# An antibody Fv against the doublecortin domain of mouse doublecortin domain-containing protein 2C

The target domain: KTILVYRNGDQFYVGRKFVFSRRRVANFEALLEQLTEQVEVPFGVRRLYTPTRGHPVLGLDALQTGGKYVAAGRERFKKLDYI

The starting Fv: VH: EVQLVESGGGLVQPGGSLRLSCAASGFTFSDYLMNWVRQAPGKGLEWVGEIYPKKYSYTTHYAESVKGRFTISRDDSKNSLYLQMNSLKTEDTAVYYCARLNYWKTSSGRWILYMDPWGQGTTVTVSS VL: DIVMTQTPLSLSVTPGQPASISCKSSQSVVLSGGSSALNWVLQKPGQSPQRLIYEASKRASGVPDRFSGSGSGTDFTLKISRVEAEDVGVYYCMQAFALTTFGQGTKLEIK

The two are predicted to dock like this:
């Protein structure tokens, strides 16, 4: 799967392409750790949100190829024009 | 030897202001995320807010119940954490604790997270 | 925010008998590597809160082995195998995986 990831609270962050497969990523927590390596978020990426309405992404099955998501740490989703 | 000591509590009227302090010792204060937690009489613990270390630009977060009225700040040169409380309400009456969040990643990749130490608390009473 | 729900809110226990406290989180608090960011905190009468259990099941230094924590994901349990008089107080579960929240507390008393 390929997704675009933005950083919560930063409307100028250029969406970062992220390619993953279930063979390499066993669970949602492992995906968040990979995102942590590439997206600078204090204390690591803890949640993903949909960019417009800020709905939490709760697992790998909720991710869609070509989907756009906002990476956040411990903080709440901030509604901005990410795309 | 690791200690947190709160001060500045007292009696204040609704609508008033009060500034609390928390003096830290025995650890490198500037490295840690610090918290305020309060406890109303006879009630449970309620998180008030947090402030991140300088590395993360002293970012703050607040409980919705206090957002816009309370401001958390720190002075790393004085090993001190502060809580400025404005527009106080009777429901803000509580013992206020400062607490350190321990949050790091081990060499094995496991995250460790716990809140320790806690101060002894300072009492704020908001009443007419 | 993540809501932490404790049951029961009050326990009255005969000394030497076991006690069990449940904590449920509204969302998973599992960190990468599989650990659960669930803490148990004890507040003894007239005292500040103190760390009891971290990572759902690991005892803080100085905590007797009659205390044990278990659970993963969203469902957690604190057990005291044989309650002693010094165990009285209010037990809170808490998480700081996201913005910090506490359970309502469980008051433990001796019969």
């Amino acid at each position: 799967k390929t997704i675009l990831v933005y950083r919560n609270g930063d409307q100028f962050y250029v969406g970062r392409k992220f390619v993953f497969s279930r063979r390499r990523v066993a669970n949602f927590e492992a995906l968040l750790e990979q995102l942590t390596e590439q997206v600078e978020v204090p204390f690591g990426v803890r949640r993903l949100y949909t960019p417009t309405r800020g709905h939490p992404v709760l697992g790998l099955d909720a991710l869609q190829t070509g989907g756009k998501y906002v990476a956040a740490g411990r903080e709440r989703f901030k509604k901005l024009d990410y795309i | 030897e690791v200690q947190l000591v709160e001060s500045g509590g007292g009696l204040v009227q609704p609508g008033g202001s009060l500034r609390l302090s928390c003096a830290a010792s025995g650890f490198t204060f500037s490295d840690y995320l610090m918290n305020w937690v309060r406890q109303a009489p006879g009630k449970g613990l309620e998180w008030v807010g947090e402030i991140y270390p300088k590395k993360y630009s002293y970012t703050t977060h607040y409980a919705e119940s206090v957002k816009g009225r309370f401001t958390i700040s720190r002075d790393d040169s004085k090993n001190s954490l502060y809580l400025q409380m404005n527009s106080l309400k009777t429901e803000d009456t509580a013992v206020y604790y400062c607490a350190r969040l321990n949050y790091w990643k081990t060499s094995s990749g496991r995250w460790i997270l716990y809140m320790d130490p806690w101060g002894q608390g300072t009492t704020v009473t908001v009443s007419s | 925010d993540i809501v932490m729900t404790q049951t029961p809110l009050s326990l009255s226990v005969t000394p030497g008998q076991p006690a069990s406290i449940s904590c449920k989180s509204s969302q998973s608090v599992v960190l990468s590597g599989g650990s659960s960011a669930l803490n148990w905190v004890l507040q003894k009468p007239g005292q500040s809160p103190q760390r009891l259990i971290y990572e759902a099941s690991k005892r803080a230094s100085g905590v007797p082995d009659r205390f044990s924590g278990s659970g993963s994901g969203t469902d957690f349990t604190l057990k005291i195998s044989r309650v002693e008089a010094e165990d009285v107080g209010v037990y809170y579960c808490m998480q700081a995986f996201a913005l910090t929240t506490f359970g309502q507390g469980t008051k433990l008393e001796i019969k």

Binder residues carry the label HC or LC, for heavy or light chain, and unlabelled residues belong to the target. Numbering is sequential along each chain rather than by an antibody scheme.

The site is mostly loops and highly charged. Pro42 and Phe43 offer a hydrophobic patch, which the starting Fv covers with HC Leu33, HC Tyr52, HC Tyr56 and HC Tyr103. Arg74 makes a salt bridge with HC Glu50 and hydrogen bonds with the CDR-L3 backbone, while Arg76 pairs with HC Glu64 and LC Asp1. A strand contributes Arg46 and Arg47, and a helix presents Glu29 and Glu33 near CDR-L1.

All structures here are predicted, and every effect on binding is computed from the modelled interface rather than measured. Each mutant is built on and compared with the template, meaning the best design so far.

## The CDR3 loops around Arg74

The mutant bearing HC p.Tyr103Ile, HC p.Trp111Asn and LC p.Ala98Asp is predicted to underperform the template. HC Ile103 still lies against Phe43, but lacks the tyrosine's hydrogen bond to Arg46 and its packing on Arg74. HC Asn111 gives up the tryptophan's glancing contacts, and HC Tyr52 loses its hydrogen bond to Arg74. New salt bridges from LC Asp98 to Arg47 and Arg76 apparently fail to compensate, though no single mutation can be blamed. None is kept.

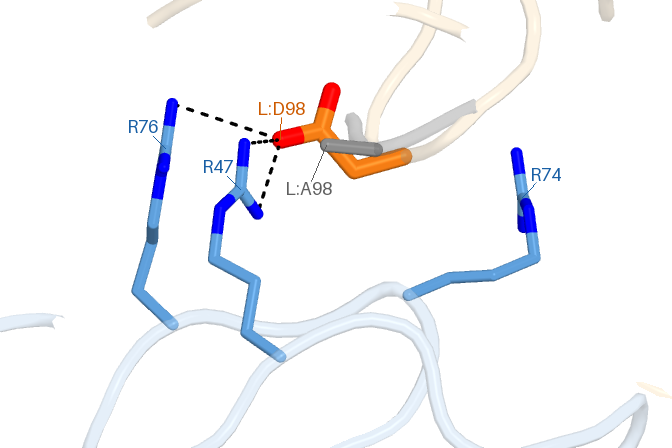
LC p.Ala98Asp with target Arg47, Arg74 and Arg76; in the close-ups, the old side chain is gray, the new one orange and the target residues blue. These views use one predicted model apiece and draw its polar contacts as dashes; the discussion ignores those that don't recur across predictions.

For LC p.Thr100Leu, the computed verdict is an equivalent binder. Threonine and leucine both just graze Arg74. Elsewhere Arg46 trades its hydrogen bond with HC Tyr103 for one with the backbone of LC Phe97. A larger nonpolar side chain seems to fit without adding anything, and the threonine stays.

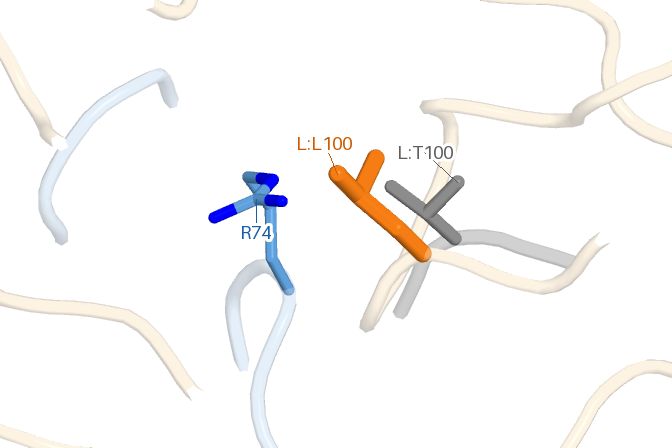
LC p.Thr100Leu beside target Arg74.

## The light-chain loops, from Glu29 to Arg74

Under LC p.Val30Asn, predicted affinity moves upward. The valine hardly reaches Glu29, whereas the asparagine packs against it, and a polar amide is plausibly a better neighbour for a carboxylate than methyl groups are. HC Pro53 also settles on Phe43, and HC Trp111 gains a hydrogen bond to Glu33. This mutant becomes the template.

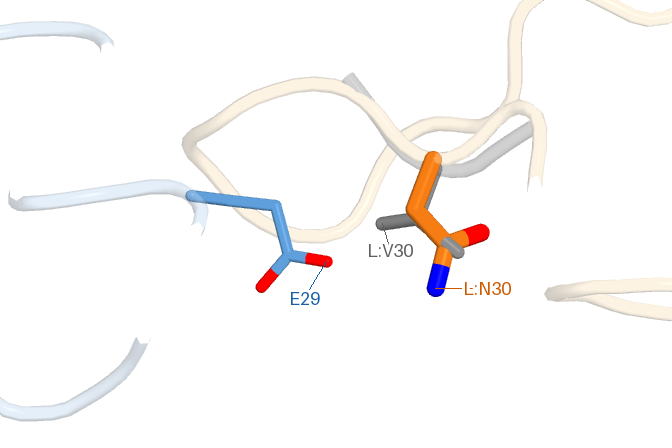
LC p.Val30Asn beside target Glu29.

LC p.Leu31Glu leaves modelled affinity as it is. Packing against Arg46 becomes a salt bridge, but HC Tyr103 loses its hydrogen bond to that arginine and its contact with Arg74. The new ion pair may simply replace what it displaces, and the template is unchanged.

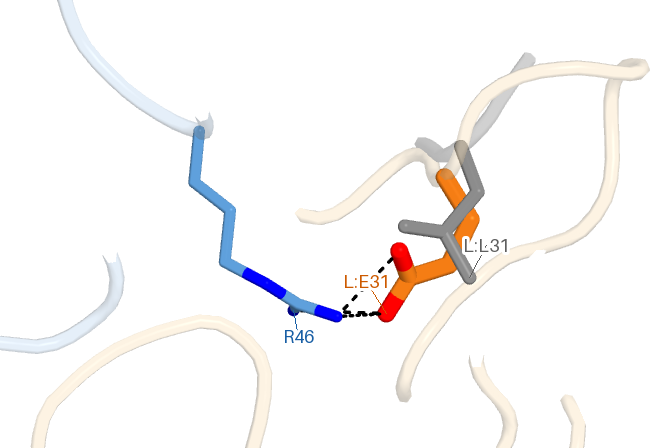
LC p.Leu31Glu beside target Arg46.

The mutant combining HC p.Tyr103Phe, LC p.Asn30Glu and LC p.Ala96Leu shows far poorer predicted binding. Without a hydroxyl, HC Phe103 only packs against Arg46, and it leaves Arg74. LC Glu30 keeps little contact with Glu29, as one might expect of like charges. LC Leu96 retains the backbone hydrogen bond to Arg74, but HC Tyr52 loses its hold on Arg74 and Pro42. Any of the mutations could contribute, and all are dropped.

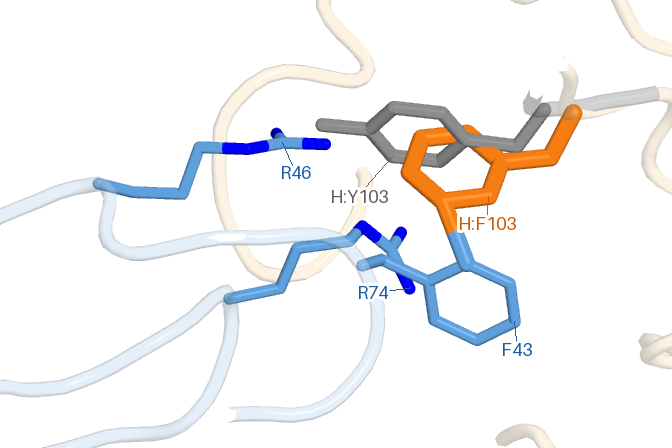
HC p.Tyr103Phe with target Phe43, Arg46 and Arg74.

LC p.Thr100Gln renders the Fv a less potent binder in the model. Glutamine touches Arg74 as lightly as threonine does, so its own contacts do not explain the result. The hydrogen bond from HC Tyr52 to Arg74 disappears again, which suggests an indirect disturbance around that arginine. The threonine remains.

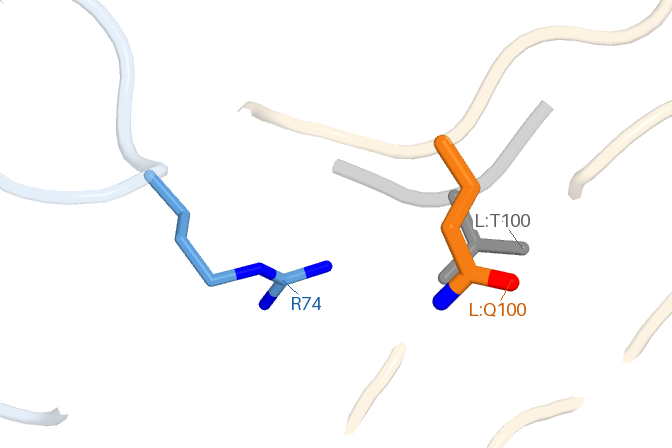
LC p.Thr100Gln beside target Arg74.

With LC p.Asn30Val, LC p.Leu31Met and LC p.Ser32Ala, the binder is predicted to fall slightly short of the template. LC Val30 still meets Glu29, but LC Met31 abandons the leucine's packing on Arg46. LC Ala32 rests against Glu33 without the serine's hydrogen bond. A less polar loop probably suits this acidic helix less well, although the effects cannot be separated. The template stands.

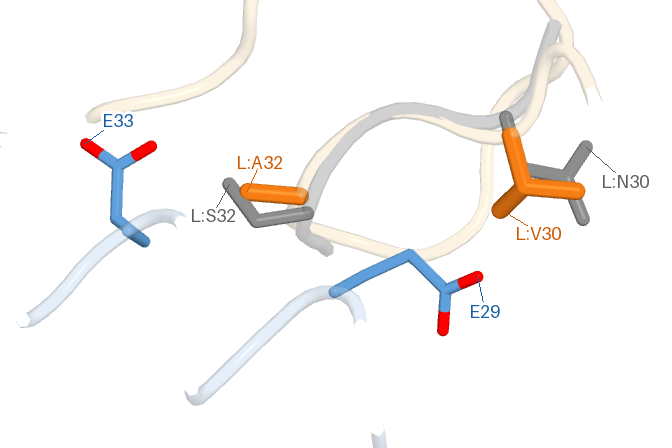
LC p.Ser32Ala and LC p.Asn30Val with target Glu29 and Glu33.

For LC p.Phe97Val, the prediction is an equivalent binder. Valine packs against Arg46 as phenylalanine does, so the ring itself appears dispensable. The mutation is not carried forward.

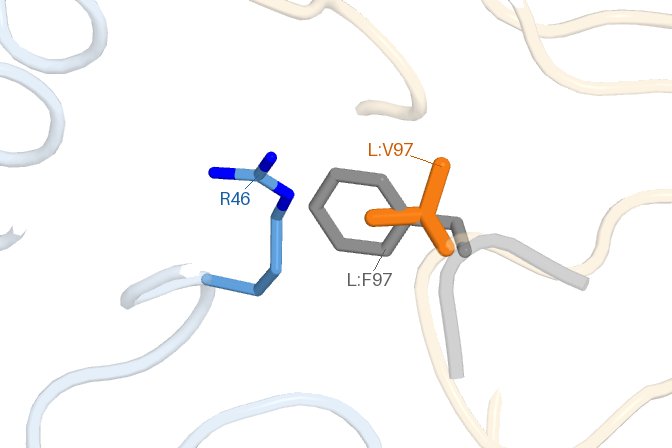
LC p.Phe97Val beside target Arg46.

Under LC p.Phe97Tyr, computed affinity edges slightly upward. The ring stays on Arg46, and the added hydroxyl hydrogen-bonds to that residue's backbone. Neither the phenylalanine nor the valine side chain can do this, which would explain why those two are equivalent and tyrosine is a little better. It joins LC Asn30 in the template.

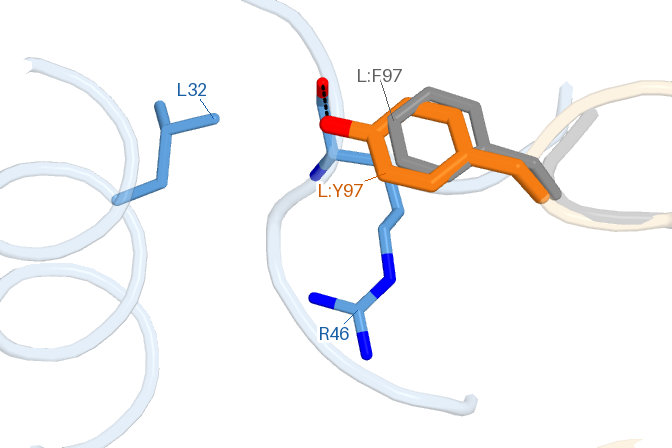
LC p.Phe97Tyr with target Leu32 and Arg46.

## CDR-L1 and the heavy chain around Arg46 and Phe43

Together, HC p.Leu113Phe, LC p.Asn30Leu and LC p.Leu31Glu weaken predicted affinity. HC Phe113 reaches Phe43 and Arg74, where the leucine has no stable contact, and LC Glu31 pairs with Arg46. Against that, HC Tyr103 loses its Arg46 hydrogen bond and Arg74 packing, and the salt bridge from HC Lys105 to Glu33 breaks. LC Leu30 also puts hydrocarbon back against Glu29. The losses seem to outweigh the gains, and the set is discarded.

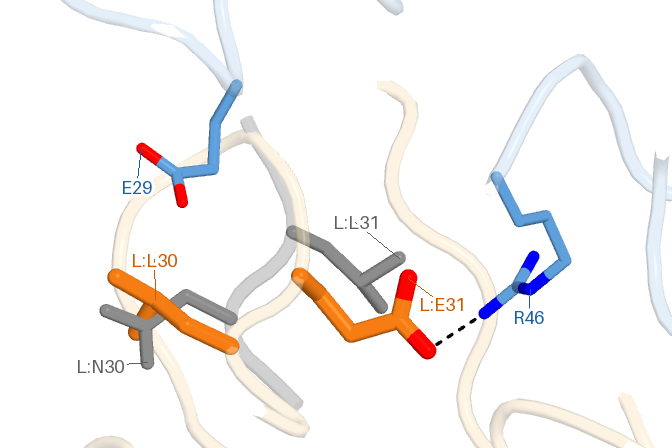
LC p.Leu31Glu and LC p.Asn30Leu with target Glu29 and Arg46.

The LC p.Ser32Gly mutant shows unchanged binding in the model. Glycine forfeits the serine's hydrogen bond to Glu33 and only brushes the helix, but HC Arg110 picks up a salt bridge to the same glutamate, which may cover the loss. The template keeps its serine.

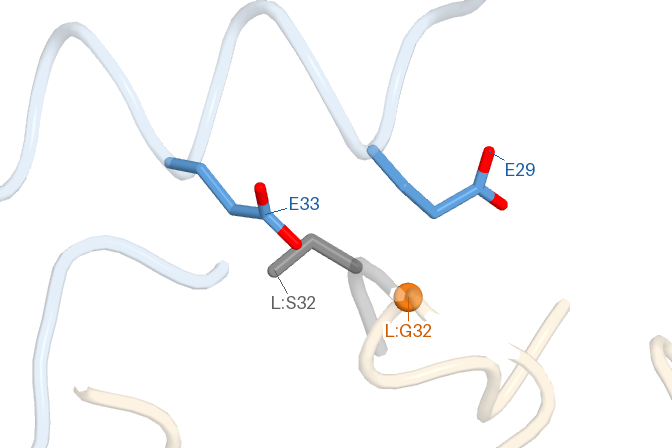
LC p.Ser32Gly with target Glu29 and Glu33.

HC p.Asp31Lys, HC p.Leu33Ala and LC p.Gly33Lys are predicted to make the binder neither more nor less potent. Like the residues they replace, the lysines find no lasting partner on the target, and HC Ala33 still reaches Phe43. With so little altered at the mutated positions, a neutral result is understandable. None is retained.

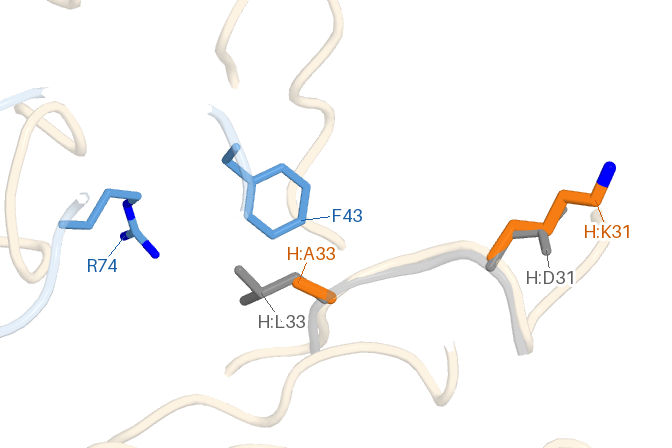
HC p.Leu33Ala and HC p.Asp31Lys with target Phe43 and Arg74.

LC p.Leu31Glu, now made alone in the presence of LC Tyr97, is predicted to underperform the template. As before, a salt bridge replaces the packing on Arg46, and HC Tyr103 loses its bond to Arg46 and its contact with Arg74. The HC Lys105 salt bridge to Glu33 goes as well, which may be why a previously neutral mutation now carries a cost. The template is unchanged.

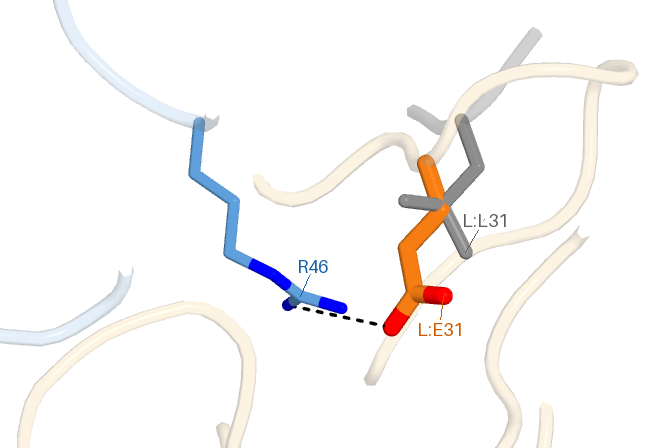
LC p.Leu31Glu next to target Arg46.

For the reversion LC p.Asn30Val, the computed verdict is an impaired binder. Valine still packs against Glu29, so the difference probably lies in polarity rather than contact alone. CDR-L3 also loses some packing on Arg47 and Arg74. Asparagine is thus preferred to valine in two backgrounds, and it stays.

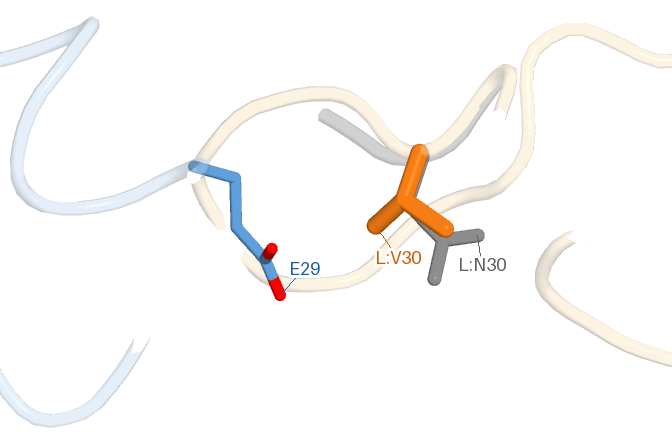
LC p.Asn30Val beside target Glu29.

## The CDR3 loops at Phe43 and Arg74

Under HC p.Trp104Thr, HC p.Leu113Phe and LC p.Leu31Glu, predicted affinity rises slightly. HC Phe113 gains packing on Phe43 and Arg74 as HC Tyr103 leaves both, and Arg46 pairs with LC Glu31 instead of bonding to that tyrosine. CDR-H3 also finds new holds on the helix, with hydrogen bonds from HC Ser108 to Glu33 and from HC Arg110 to Thr36.

Neither tryptophan nor threonine at HC 104 contacts the target steadily, so any effect there is presumably on loop shape. The earlier mutant with HC Phe113 and LC Glu31 differs in having both HC Trp104 and LC Leu30, so the credit cannot be assigned. All three mutations enter the template.

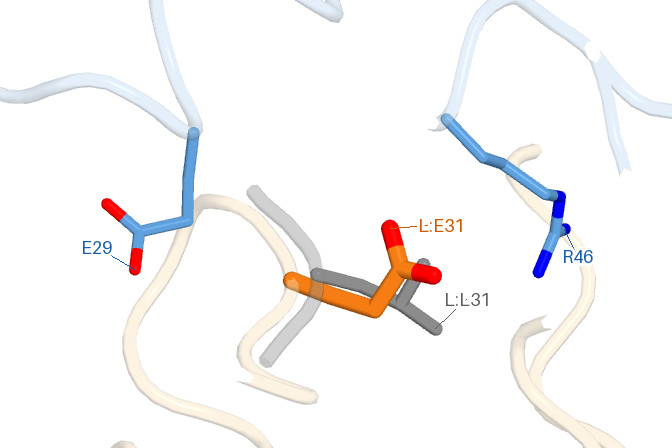
LC p.Leu31Glu with target Glu29 and Arg46.

HC p.Glu50Asp, HC p.Phe113Ser and LC p.Gln27Met together leave expected affinity where it is. The shorter HC Asp50 keeps the salt bridge to Arg74, and LC Met27 lies against Arg47 where the glutamine lies against Leu58. HC Ser113 reaches neither Phe43 nor Arg74. However, HC Tyr103 returns to Phe43 while HC Leu33 and HC Tyr52 close on Arg74, possibly making up for the missing ring. The template stands.

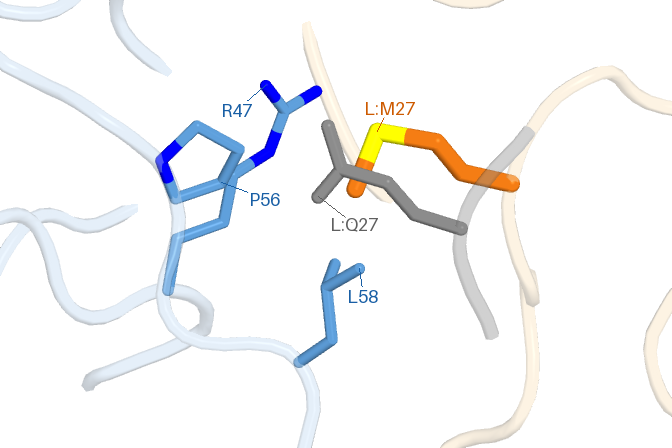
LC p.Gln27Met with target Arg47, Pro56 and Leu58.

The LC p.Thr100Lys mutant shows far poorer computed binding and is dropped. The complex cannot be placed reliably, so there are no new contacts to interpret. Since the threonine sits at the edge of Arg74, repulsion or crowding by a long cationic side chain is a reasonable guess.

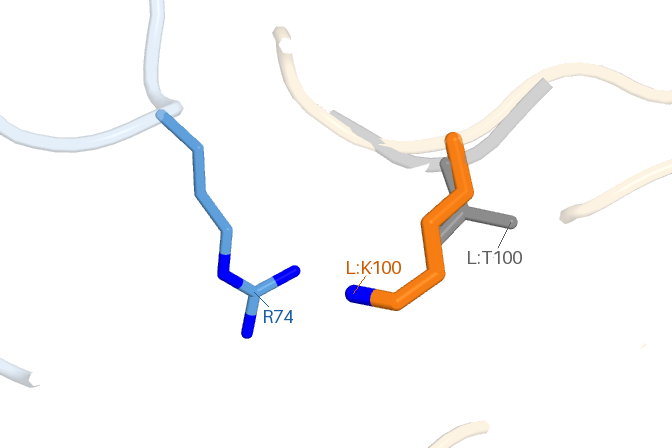
LC p.Thr100Lys near target Arg74, with the old binder laid onto the new pose.

The reversion HC p.Phe113Leu makes the binder less potent in the prediction. Leucine holds Phe43 but loses Arg74, and HC Ser108 and HC Arg110 let go of Glu33. An aromatic face can pack against both a phenyl ring and an arginine, which probably favors phenylalanine in this template, even though the serine mutant manages without it alongside other mutations. HC Phe113 stays.

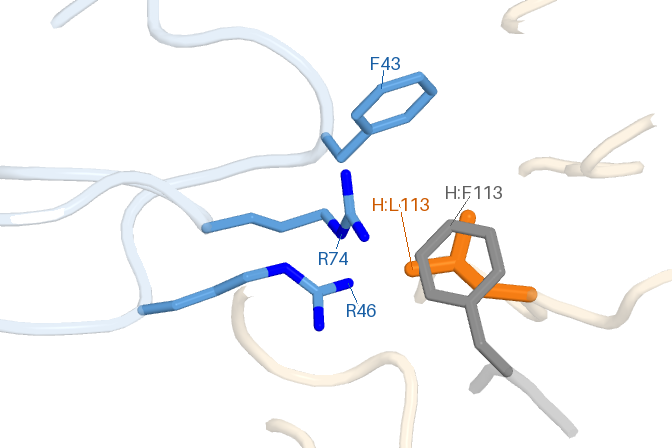
HC p.Phe113Leu with target Phe43, Arg46 and Arg74.

## The whole interface

The best design carries HC p.Trp104Thr, HC p.Leu113Phe, LC p.Val30Asn, LC p.Leu31Glu and LC p.Phe97Tyr. It is predicted to bind far better than the starting Fv, and its interface is modelled with confidence.

Its sequence: VH: EVQLVESGGGLVQPGGSLRLSCAASGFTFSDYLMNWVRQAPGKGLEWVGEIYPKKYSYTTHYAESVKGRFTISRDDSKNSLYLQMNSLKTEDTAVYYCARLNYTKTSSGRWIFYMDPWGQGTTVTVSS VL: DIVMTQTPLSLSVTPGQPASISCKSSQSVNESGGSSALNWVLQKPGQSPQRLIYEASKRASGVPDRFSGSGSGTDFTLKISRVEAEDVGVYYCMQAYALTTFGQGTKLEIK

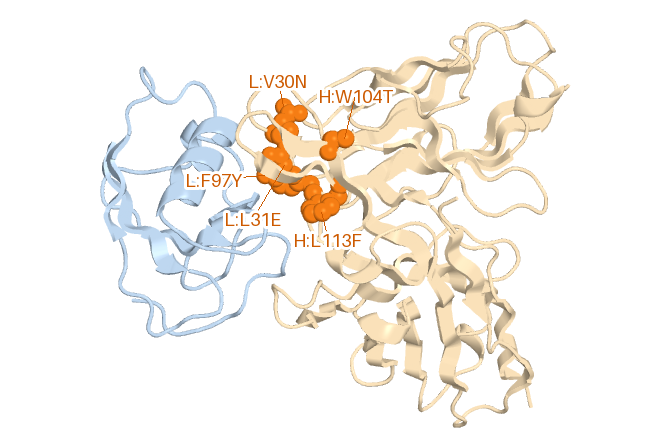
The final complex, with the target pale blue, the binder pale orange and the side chains that differ from the start as orange spheres.

The predictions favor a binder that covers Phe43 with aromatic side chains and holds Arg74 from several sides. HC Tyr52, HC Tyr56, HC Trp111 and HC Phe113 supply the cover. Arg74 takes an acid at HC 50, the CDR-L3 backbone, the ring of HC Phe113 and a hydrogen bond from HC Tyr52, whose loss repeatedly accompanies weaker predicted binding. HC Glu64 and LC Asp1 pair with Arg76, though neither is tested by mutation.

Toward the helix and strand, the predictions favor neutral hydrogen-bonding side chains: asparagine at LC 30 for Glu29 and, more modestly, tyrosine at LC 97 for the Arg46 backbone. Glutamate at LC 31 consistently pairs with Arg46, but is part of a gain only when CDR-H3 changes with it.

They argue against valine at LC 30, glutamine and especially lysine at LC 100, and a return to leucine at HC 113. They also caution against trusting a new salt bridge until one has checked which existing contacts it displaces.